Researcher: A tyrosine on a strand, beside an arginine-rich helix, marks this site on the ribonuclease P protein component from Planctomycetia. The binder is a nanobody, numbered sequentially along its chain.

Target: MVDPTSHRFGREKRIRKRAEFDRVYQSNVYVADEVLVVRGCRGETTRLGLSVSRKVGNAVERNRWKRRIREVFRLAYDRLPQGLDLVVRPRKGATCDFDLIASSLPLLAQRIARHLERTDG

Starting nanobody: QVQLVESGGGLVQAGGSLRLACIASGRSIDELSVAWFRQAPGKEREFVAAIGDEGDNTYYGESVKGRFTISRDNAKNTVYLQMNRLKPEDTAVYFCAAVLGLGGGGQPLDEYLFWGQGTQVTVSS

Modelled complex:
Amino acid sequence: MVDPTSHRFGREKRIRKRAEFDRVYQSNVYVADEVLVVRGCRGETTRLGLSVSRKVGNAVERNRWKRRIREVFRLAYDRLPQGLDLVVRPRKGATCDFDLIASSLPLLAQRIARHLERTDG
Amino acid sequence: QVQLVESGGGLVQAGGSLRLACIASGRSIDELSVAWFRQAPGKEREFVAAIGDEGDNTYYGESVKGRFTISRDNAKNTVYLQMNRLKPEDTAVYFCAAVLGLGGGGQPLDEYLFWGQGTQVTVSS
């Protein structure tokens, strides 16, 4: 049985404050593929921040990206490494496609976790 | 797809200098994080230097810090490795490697997707 709360994207799973974004950027740990760029640092739980700029497209395109990244994060949450603050942006020129994002985000999050474990060791 | 071609290798006396170039095609170098690795005979490939695709942050292996400088020229789609005060221990095949984005200092070679053929650097004593 799937726990209904594991698929919710509530406020506690969001990075919102400028200082929280700055902390992730200051780690200078990032990975990318053809679809996404993901930056990360340690956190208490796993949370998502979005960085979808005007370079991606107009407001409609940007909102579509935000919506699909959030949906993938929500559905994949139980498969994601825990204890990560993740800031996610679309890769320049990427197609906003649910299946591509769903393949990308968990793998990039795992790479972030691997990098952080090396520095903890 | 991304293709990388190294040049600038050769034979040089200890204390001398060489500049390696990594010329990219298929994608603009400003979309790539680029690193240099080297492999001496009988040894594993080791990290030398890297330059990120955002903000041009640079990273160096401890054995080359202060002697080597990595830089990029987006107009020529090229990354350079300036190698000064060369030592016989710097003798190796030098490889250029790239990926669509990778930060956080020196990274394992399995994080890089695109590789050049390598260029030989030989430093005589």

How do they meet?

Modeller: All structures and binding effects here are computed, and none is measured. That tyrosine, the target's Y30, hydrogen-bonds with the nanobody's CDR1 and CDR2. CDR3 pairs its backbone with the target's N28, Y30 and A32, then reaches the helix carrying R111, R114, H115 and R118.

Researcher: The first step changes the nanobody's E to Y at position 54, N to R at position 57, L to D at position 100 and G to V at position 101. What happens?

Modeller: The modelled interface deteriorates sharply, leaving no reliable pose. In the starting design, E54 in CDR2 forms salt bridges with the target's R39 and R89, while CDR3's L100 and G101 lie against the target's A32 to E34. No single mutation can be blamed.

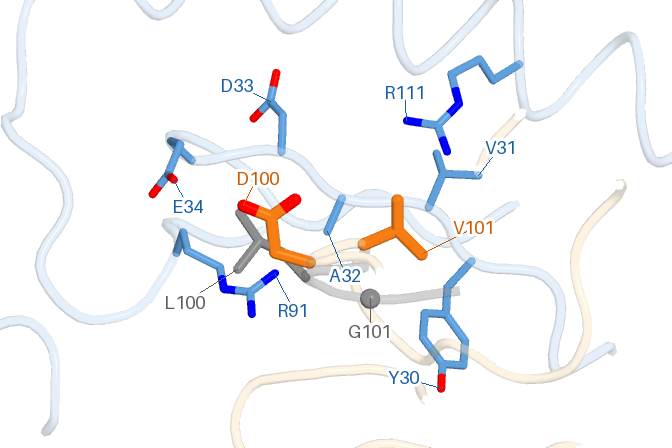
L to D at position 100 and G to V at position 101, overlaid on the earlier pose near target A32, D33 and E34, with old side chains gray, new ones orange and target residues blue. Each close-up shows one of several predicted models, with close polar atoms joined by dashes; some don't hold up in repeat predictions, and the text doesn't count them.

Researcher: And L to R at position 100 alone?

Modeller: It is far less likely to bind, by the model. L100 rests against the target's D33, E34 and R91, and its backbone hydrogen-bonds to R91. Arginine could pair with the acids, yet no dependable pose emerges, suggesting that leucine's nonpolar fit matters more.

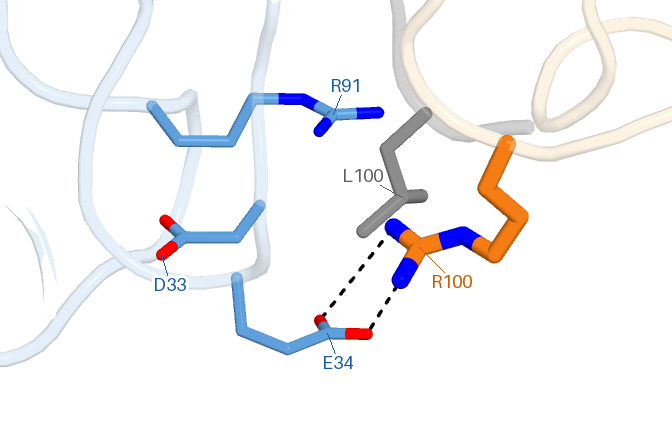
L to R at position 100, with target D33, E34 and R91.

Researcher: What about E to S at position 31 with G to A at position 103?

Modeller: The pair underperforms badly in silico. CDR1's E31 hydrogen-bonds with the target's R91 through backbone, and CDR3's G103 pairs backbones with the target's Y30. The variant cannot be placed confidently, and these contacts don't reveal why.

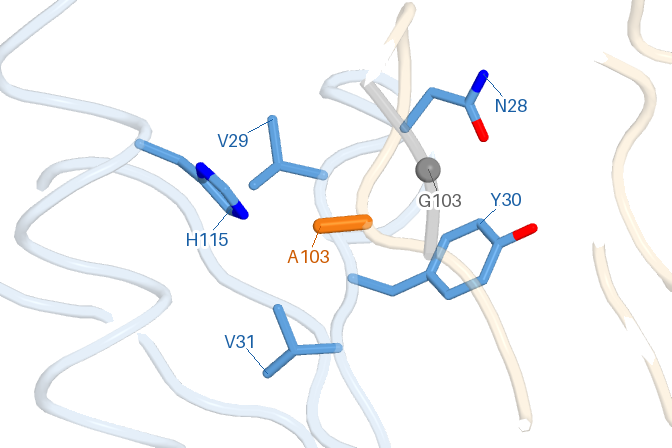
G to A at position 103, overlaid on the earlier pose near target V29 and Y30.

Researcher: G to E at position 101?

Modeller: The modelled interface deteriorates severely, with no trustworthy pose. The binder's G101 makes a backbone-to-backbone hydrogen bond with the target's A32. Such close pairing probably needs glycine's small size or flexibility.

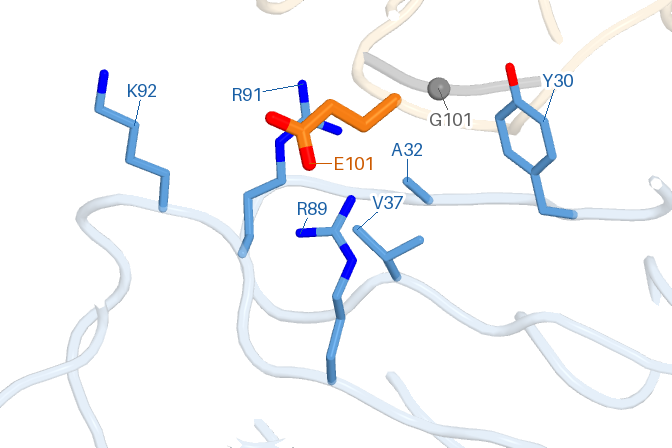
G to E at position 101, overlaid on the earlier pose near target Y30, A32 and R91.

Researcher: P to W at position 108?

Modeller: This is far more likely to bind, by the model, and becomes the best design so far. CDR3's P108 lies against the target's R118, whereas tryptophan covers T119 too. Its broad ring plausibly suits arginine's long, flat side chain. Elsewhere, the binder's D53 and E54 settle against the target's Y30, and its E111 gains a hydrogen bond to H115 but loses its salt bridge to R111.

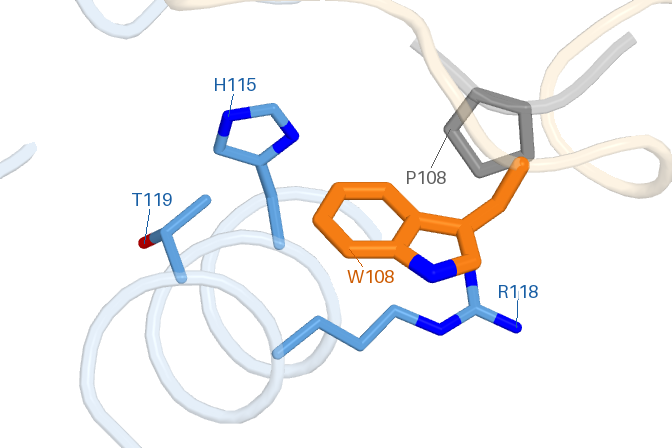
P to W at position 108, with target H115, R118 and T119.

Researcher: Next come E to R at position 54, N to V at position 57, L to Y at position 100 and G to A at position 105. How do they fare?

Modeller: They greatly underperform the W108 design in silico, and the pose becomes uncertain. The binder's N57 and G105 only graze the target. Arginine at 54 would face the target's R39 and R89, and tyrosine might crowd leucine's place, but neither effect is isolated.

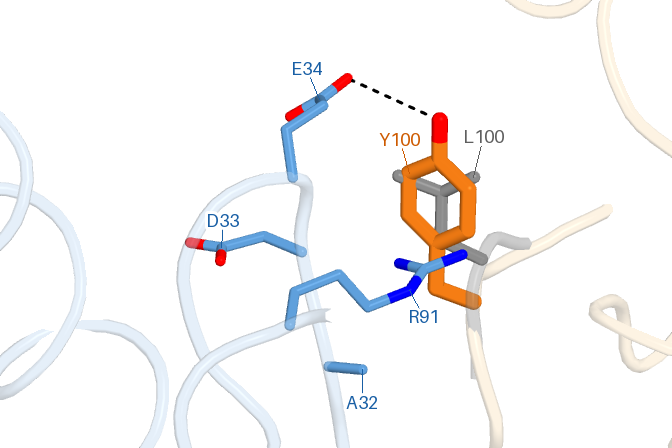
L to Y at position 100, with target D33, E34 and R91.

Researcher: Suppose we take G to L at position 101, L to V at position 102, W to E at position 108 and D to E at position 110?

Modeller: Binding is much less likely, by the model, which finds no convincing pose. The binder's L102 only brushes the target's Y30 and V31, and its D110 pairs with R118. Losing the glycine or the tryptophan seems a likelier cause than those conservative swaps.

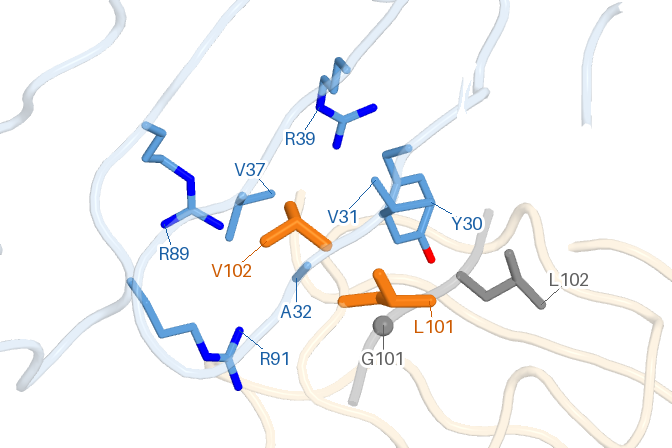
G to L at position 101 and L to V at position 102, with target Y30, V31 and A32.

Researcher: D to G at position 56 and W to N at position 108?

Modeller: The modelled interface deteriorates drastically, and no pose is credible. CDR2's D56 has no stable target contact, so suspicion falls on asparagine, which offers the target's R118 and T119 far less surface than tryptophan. An effect on CDR2's shape remains possible.

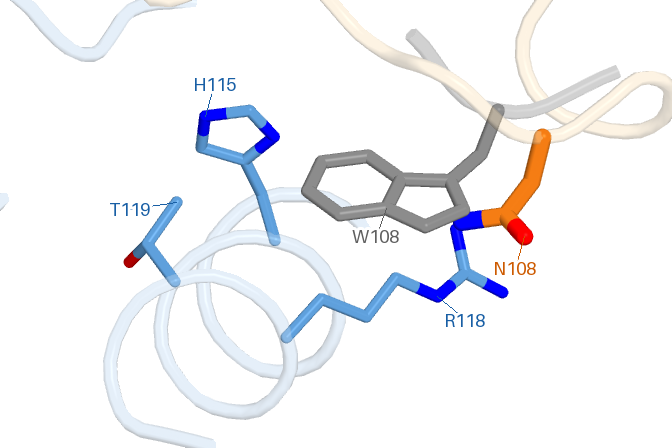
W to N at position 108, with target R118 and T119.

Researcher: How about D to W at position 53, G to F at position 101, G to Q at position 105 and D to I at position 110?

Modeller: This set underperforms heavily in silico and has no settled pose. It removes the aspartates that hydrogen-bond to the target's Y30 and pair with its R118, and puts a ring where the backbone meets A32. Any of these could contribute.

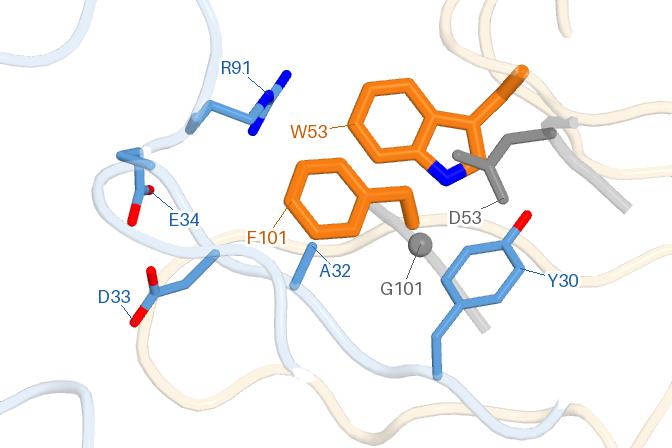
G to F at position 101 and D to W at position 53, with target Y30 and A32.

Researcher: G to N at position 103 by itself?

Modeller: The variant is far less likely to bind, by the model, and lacks a reliable pose. The binder's G103 pairs backbones with the target's Y30. In this version of the loop, asparagine may disturb that pairing.

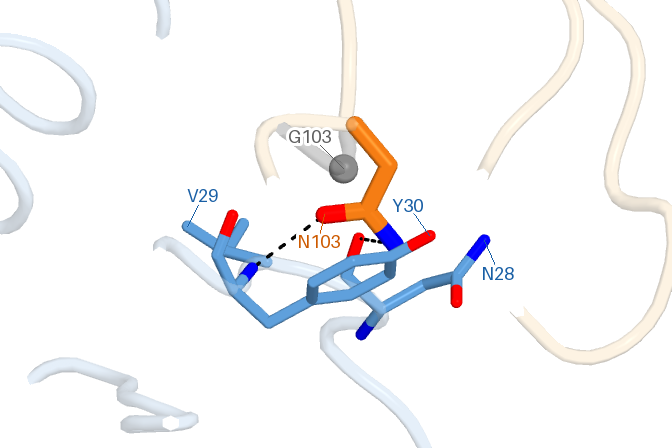
G to N at position 103, with target N28, V29 and Y30.

Researcher: W to L at position 108?

Modeller: The modelled interface deteriorates steeply, and the binder's placement becomes unclear. Being nonpolar is apparently insufficient against the target's R118 and T119. Tryptophan and the original proline both have rings, so shape or stiffness may matter.

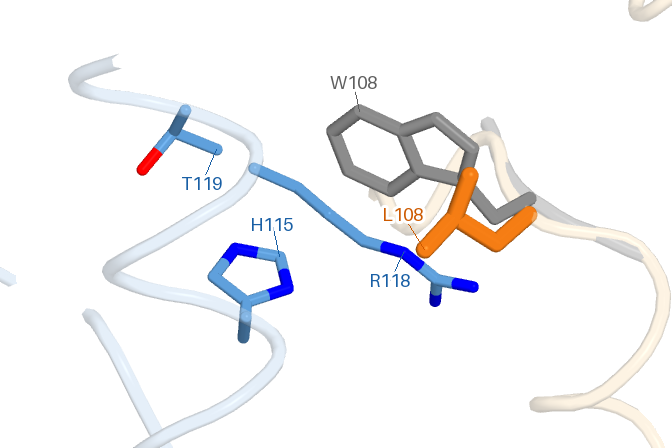
W to L at position 108, overlaid on the earlier pose near target R118 and T119.

Researcher: Now R to T at position 27, G to V at position 101, L to I at position 102 and D to L at position 110?

Modeller: In silico it underperforms by a wide margin, without a dependable pose. CDR1's R27 forms a salt bridge with the target's E34, despite the like-charged R91 nearby. That partner goes, as do the acid facing the target's R118 and the glycine beside A32, so the causes are entangled.

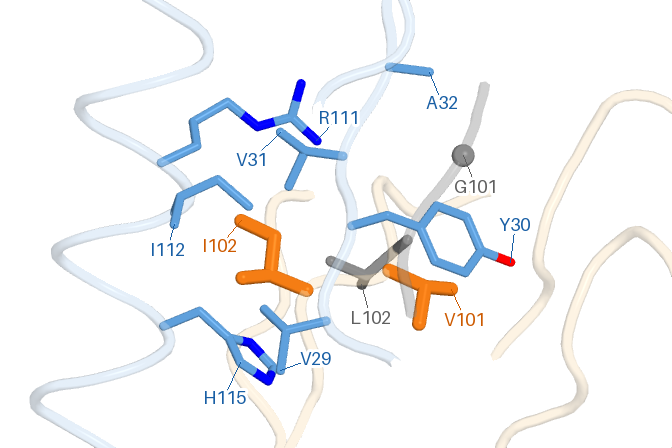
L to I at position 102 and G to V at position 101, overlaid on the earlier pose near target V31, A32 and H115.

Researcher: What of E to D at position 31, G to N at position 52, E to H at position 54 and G to L at position 106?

Modeller: The modelled interface improves, making this the best design so far. The binder's D31 forms a salt bridge with the target's R91, replacing a backbone bond, and CDR2's N52 adds a hydrogen bond to Y30. Its H54 gives up the salt bridges to R39 and R89, and L106 makes no lasting contact. Its E111 regains the target's R111, while L100 loses its backbone bond to R91. The new polar contacts may outweigh the losses, but the credit belongs to the group.

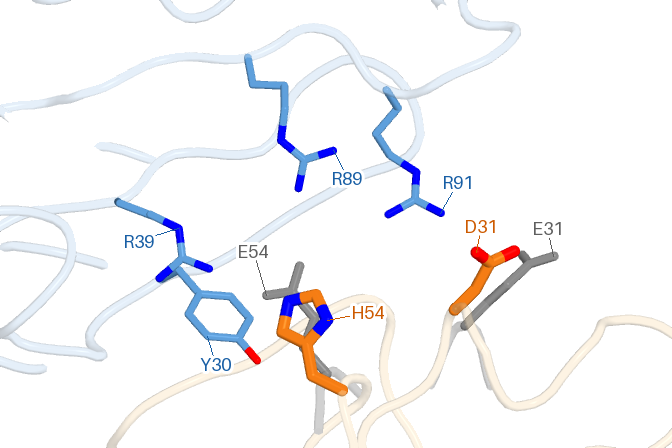
E to H at position 54 and E to D at position 31, with target Y30, R39, R89 and R91.

Researcher: L to M at position 102?

Modeller: The modelled interface is about as good as before, so leucine stays. Either side chain now lies against the target's H115, which seems to accept both nonpolar shapes. The binder's E111 adds a salt bridge to R118 without evident benefit.

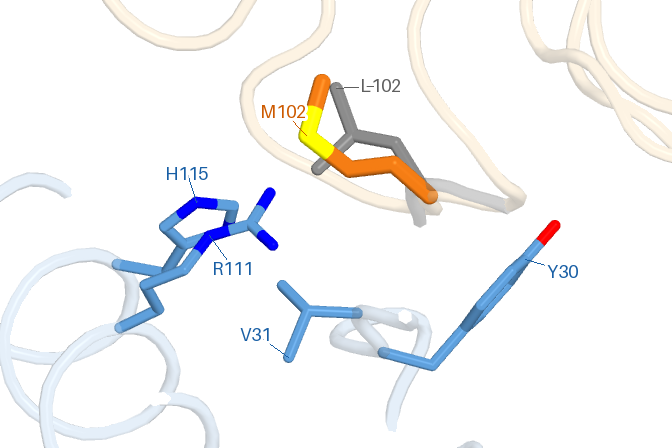
L to M at position 102, with target V31 and H115.

Researcher: And L to W at position 100, G to L at positions 103 and 105, and D to S at position 110?

Modeller: That is much less likely to bind, by the model, with no pose to trust. Bulk arrives beside the target's D33, E34 and Y30, and serine cannot keep D110's salt bridges to the target's R114 and R118. Crowding and lost charge are both plausible.

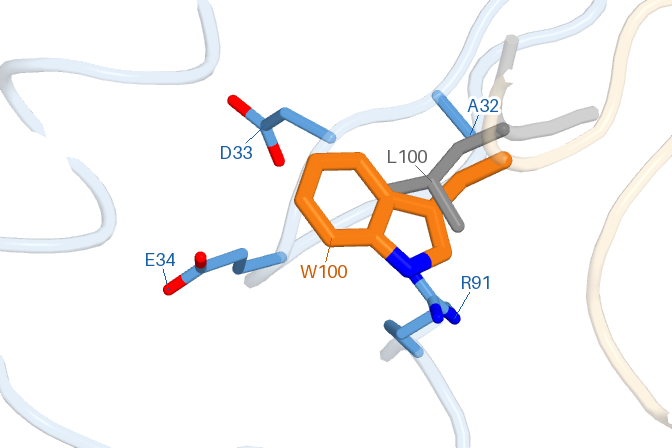
L to W at position 100, with target D33, E34 and R91.

Researcher: N to F at position 57 with E to D at position 111?

Modeller: It underperforms in silico, though it keeps a pose. Neither residue at 57 steadily touches the target. At 111 in CDR3, aspartate keeps the target's R114 and the hydrogen bond to H115, but trades R111 for R118 and no longer rests on H115. The binder's W108 also leaves H115. Glutamate's extra reach may matter, although this pair doesn't isolate it.

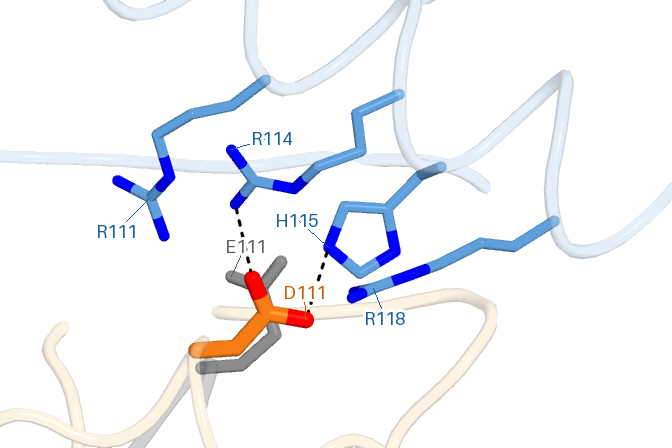
E to D at position 111, with target R111, R114, H115 and R118.

Researcher: L to M at position 102 together with G to N at position 103?

Modeller: Together they outperform the best design so far in silico, and both are kept. M102 stays against the target's H115. N103 keeps the backbone pairing with Y30, lies against that residue and hydrogen-bonds to the backbone of N28. The binder's N57 also bonds to N28 and its E111 reaches R118, while G104 loses N28, W108 loses H115 and D110 loses R114. Methionine alone is neutral and asparagine alone does badly in the earlier design, so the gain probably depends on context: methionine, the four mutations adopted in between, or both.

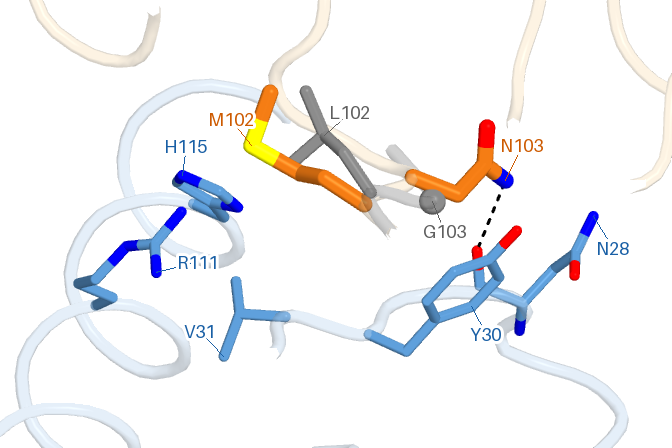
G to N at position 103 and L to M at position 102, with target N28, Y30 and H115.

Researcher: R to N at position 27, G to D at position 101, G to L at position 104 and D to R at position 110?

Modeller: The modelled interface deteriorates greatly, leaving the pose unresolved. The salt bridge partner for the target's E34 disappears, an arginine now faces the target's R118, and two loop glycines gain side chains. Repulsion or crowding could be responsible.

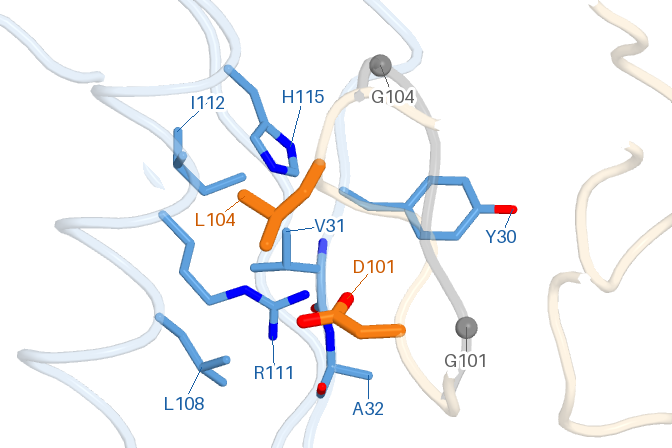
G to D at position 101 and G to L at position 104, overlaid on the earlier pose near target Y30, A32 and H115.

Researcher: Which design comes out best overall?

Modeller: The one carrying D31, N52, H54, M102, N103, L106 and W108. It has a confidently predicted interface and far outperforms the start in silico.

Final nanobody: QVQLVESGGGLVQAGGSLRLACIASGRSIDDLSVAWFRQAPGKEREFVAAINDHGDNTYYGESVKGRFTISRDNAKNTVYLQMNRLKPEDTAVYFCAAVLGMNGGLQWLDEYLFWGQGTQVTVSS

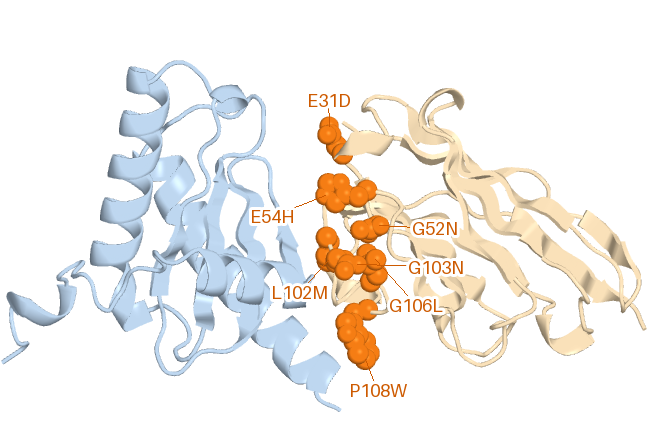
The final complex, with the target pale blue, the binder pale orange and side chains that differ from the start as orange spheres.

Researcher: So what does this target want from a binder?

Modeller: The predictions favor a CDR3 that pairs backbones with the target's Y30 and A32, with leucine at binder position 100, glycine at 101 and leucine or methionine at 102. Asparagine at 103 is favored only in the later context, alongside M102. Against the helix, they favor tryptophan at 108 on the target's R118, with the acidic D110 and long E111 meeting its arginines. The best design also offers polar N52 and D53 to the target's Y30, D31 to R91 and R27 to E34, though none is tested alone. The predictions argue against any side chain at 101, charged or aromatic residues at 100 and smaller replacements for W108. Every variant lacking the acid at 110 also fares badly, always in combination with other mutations.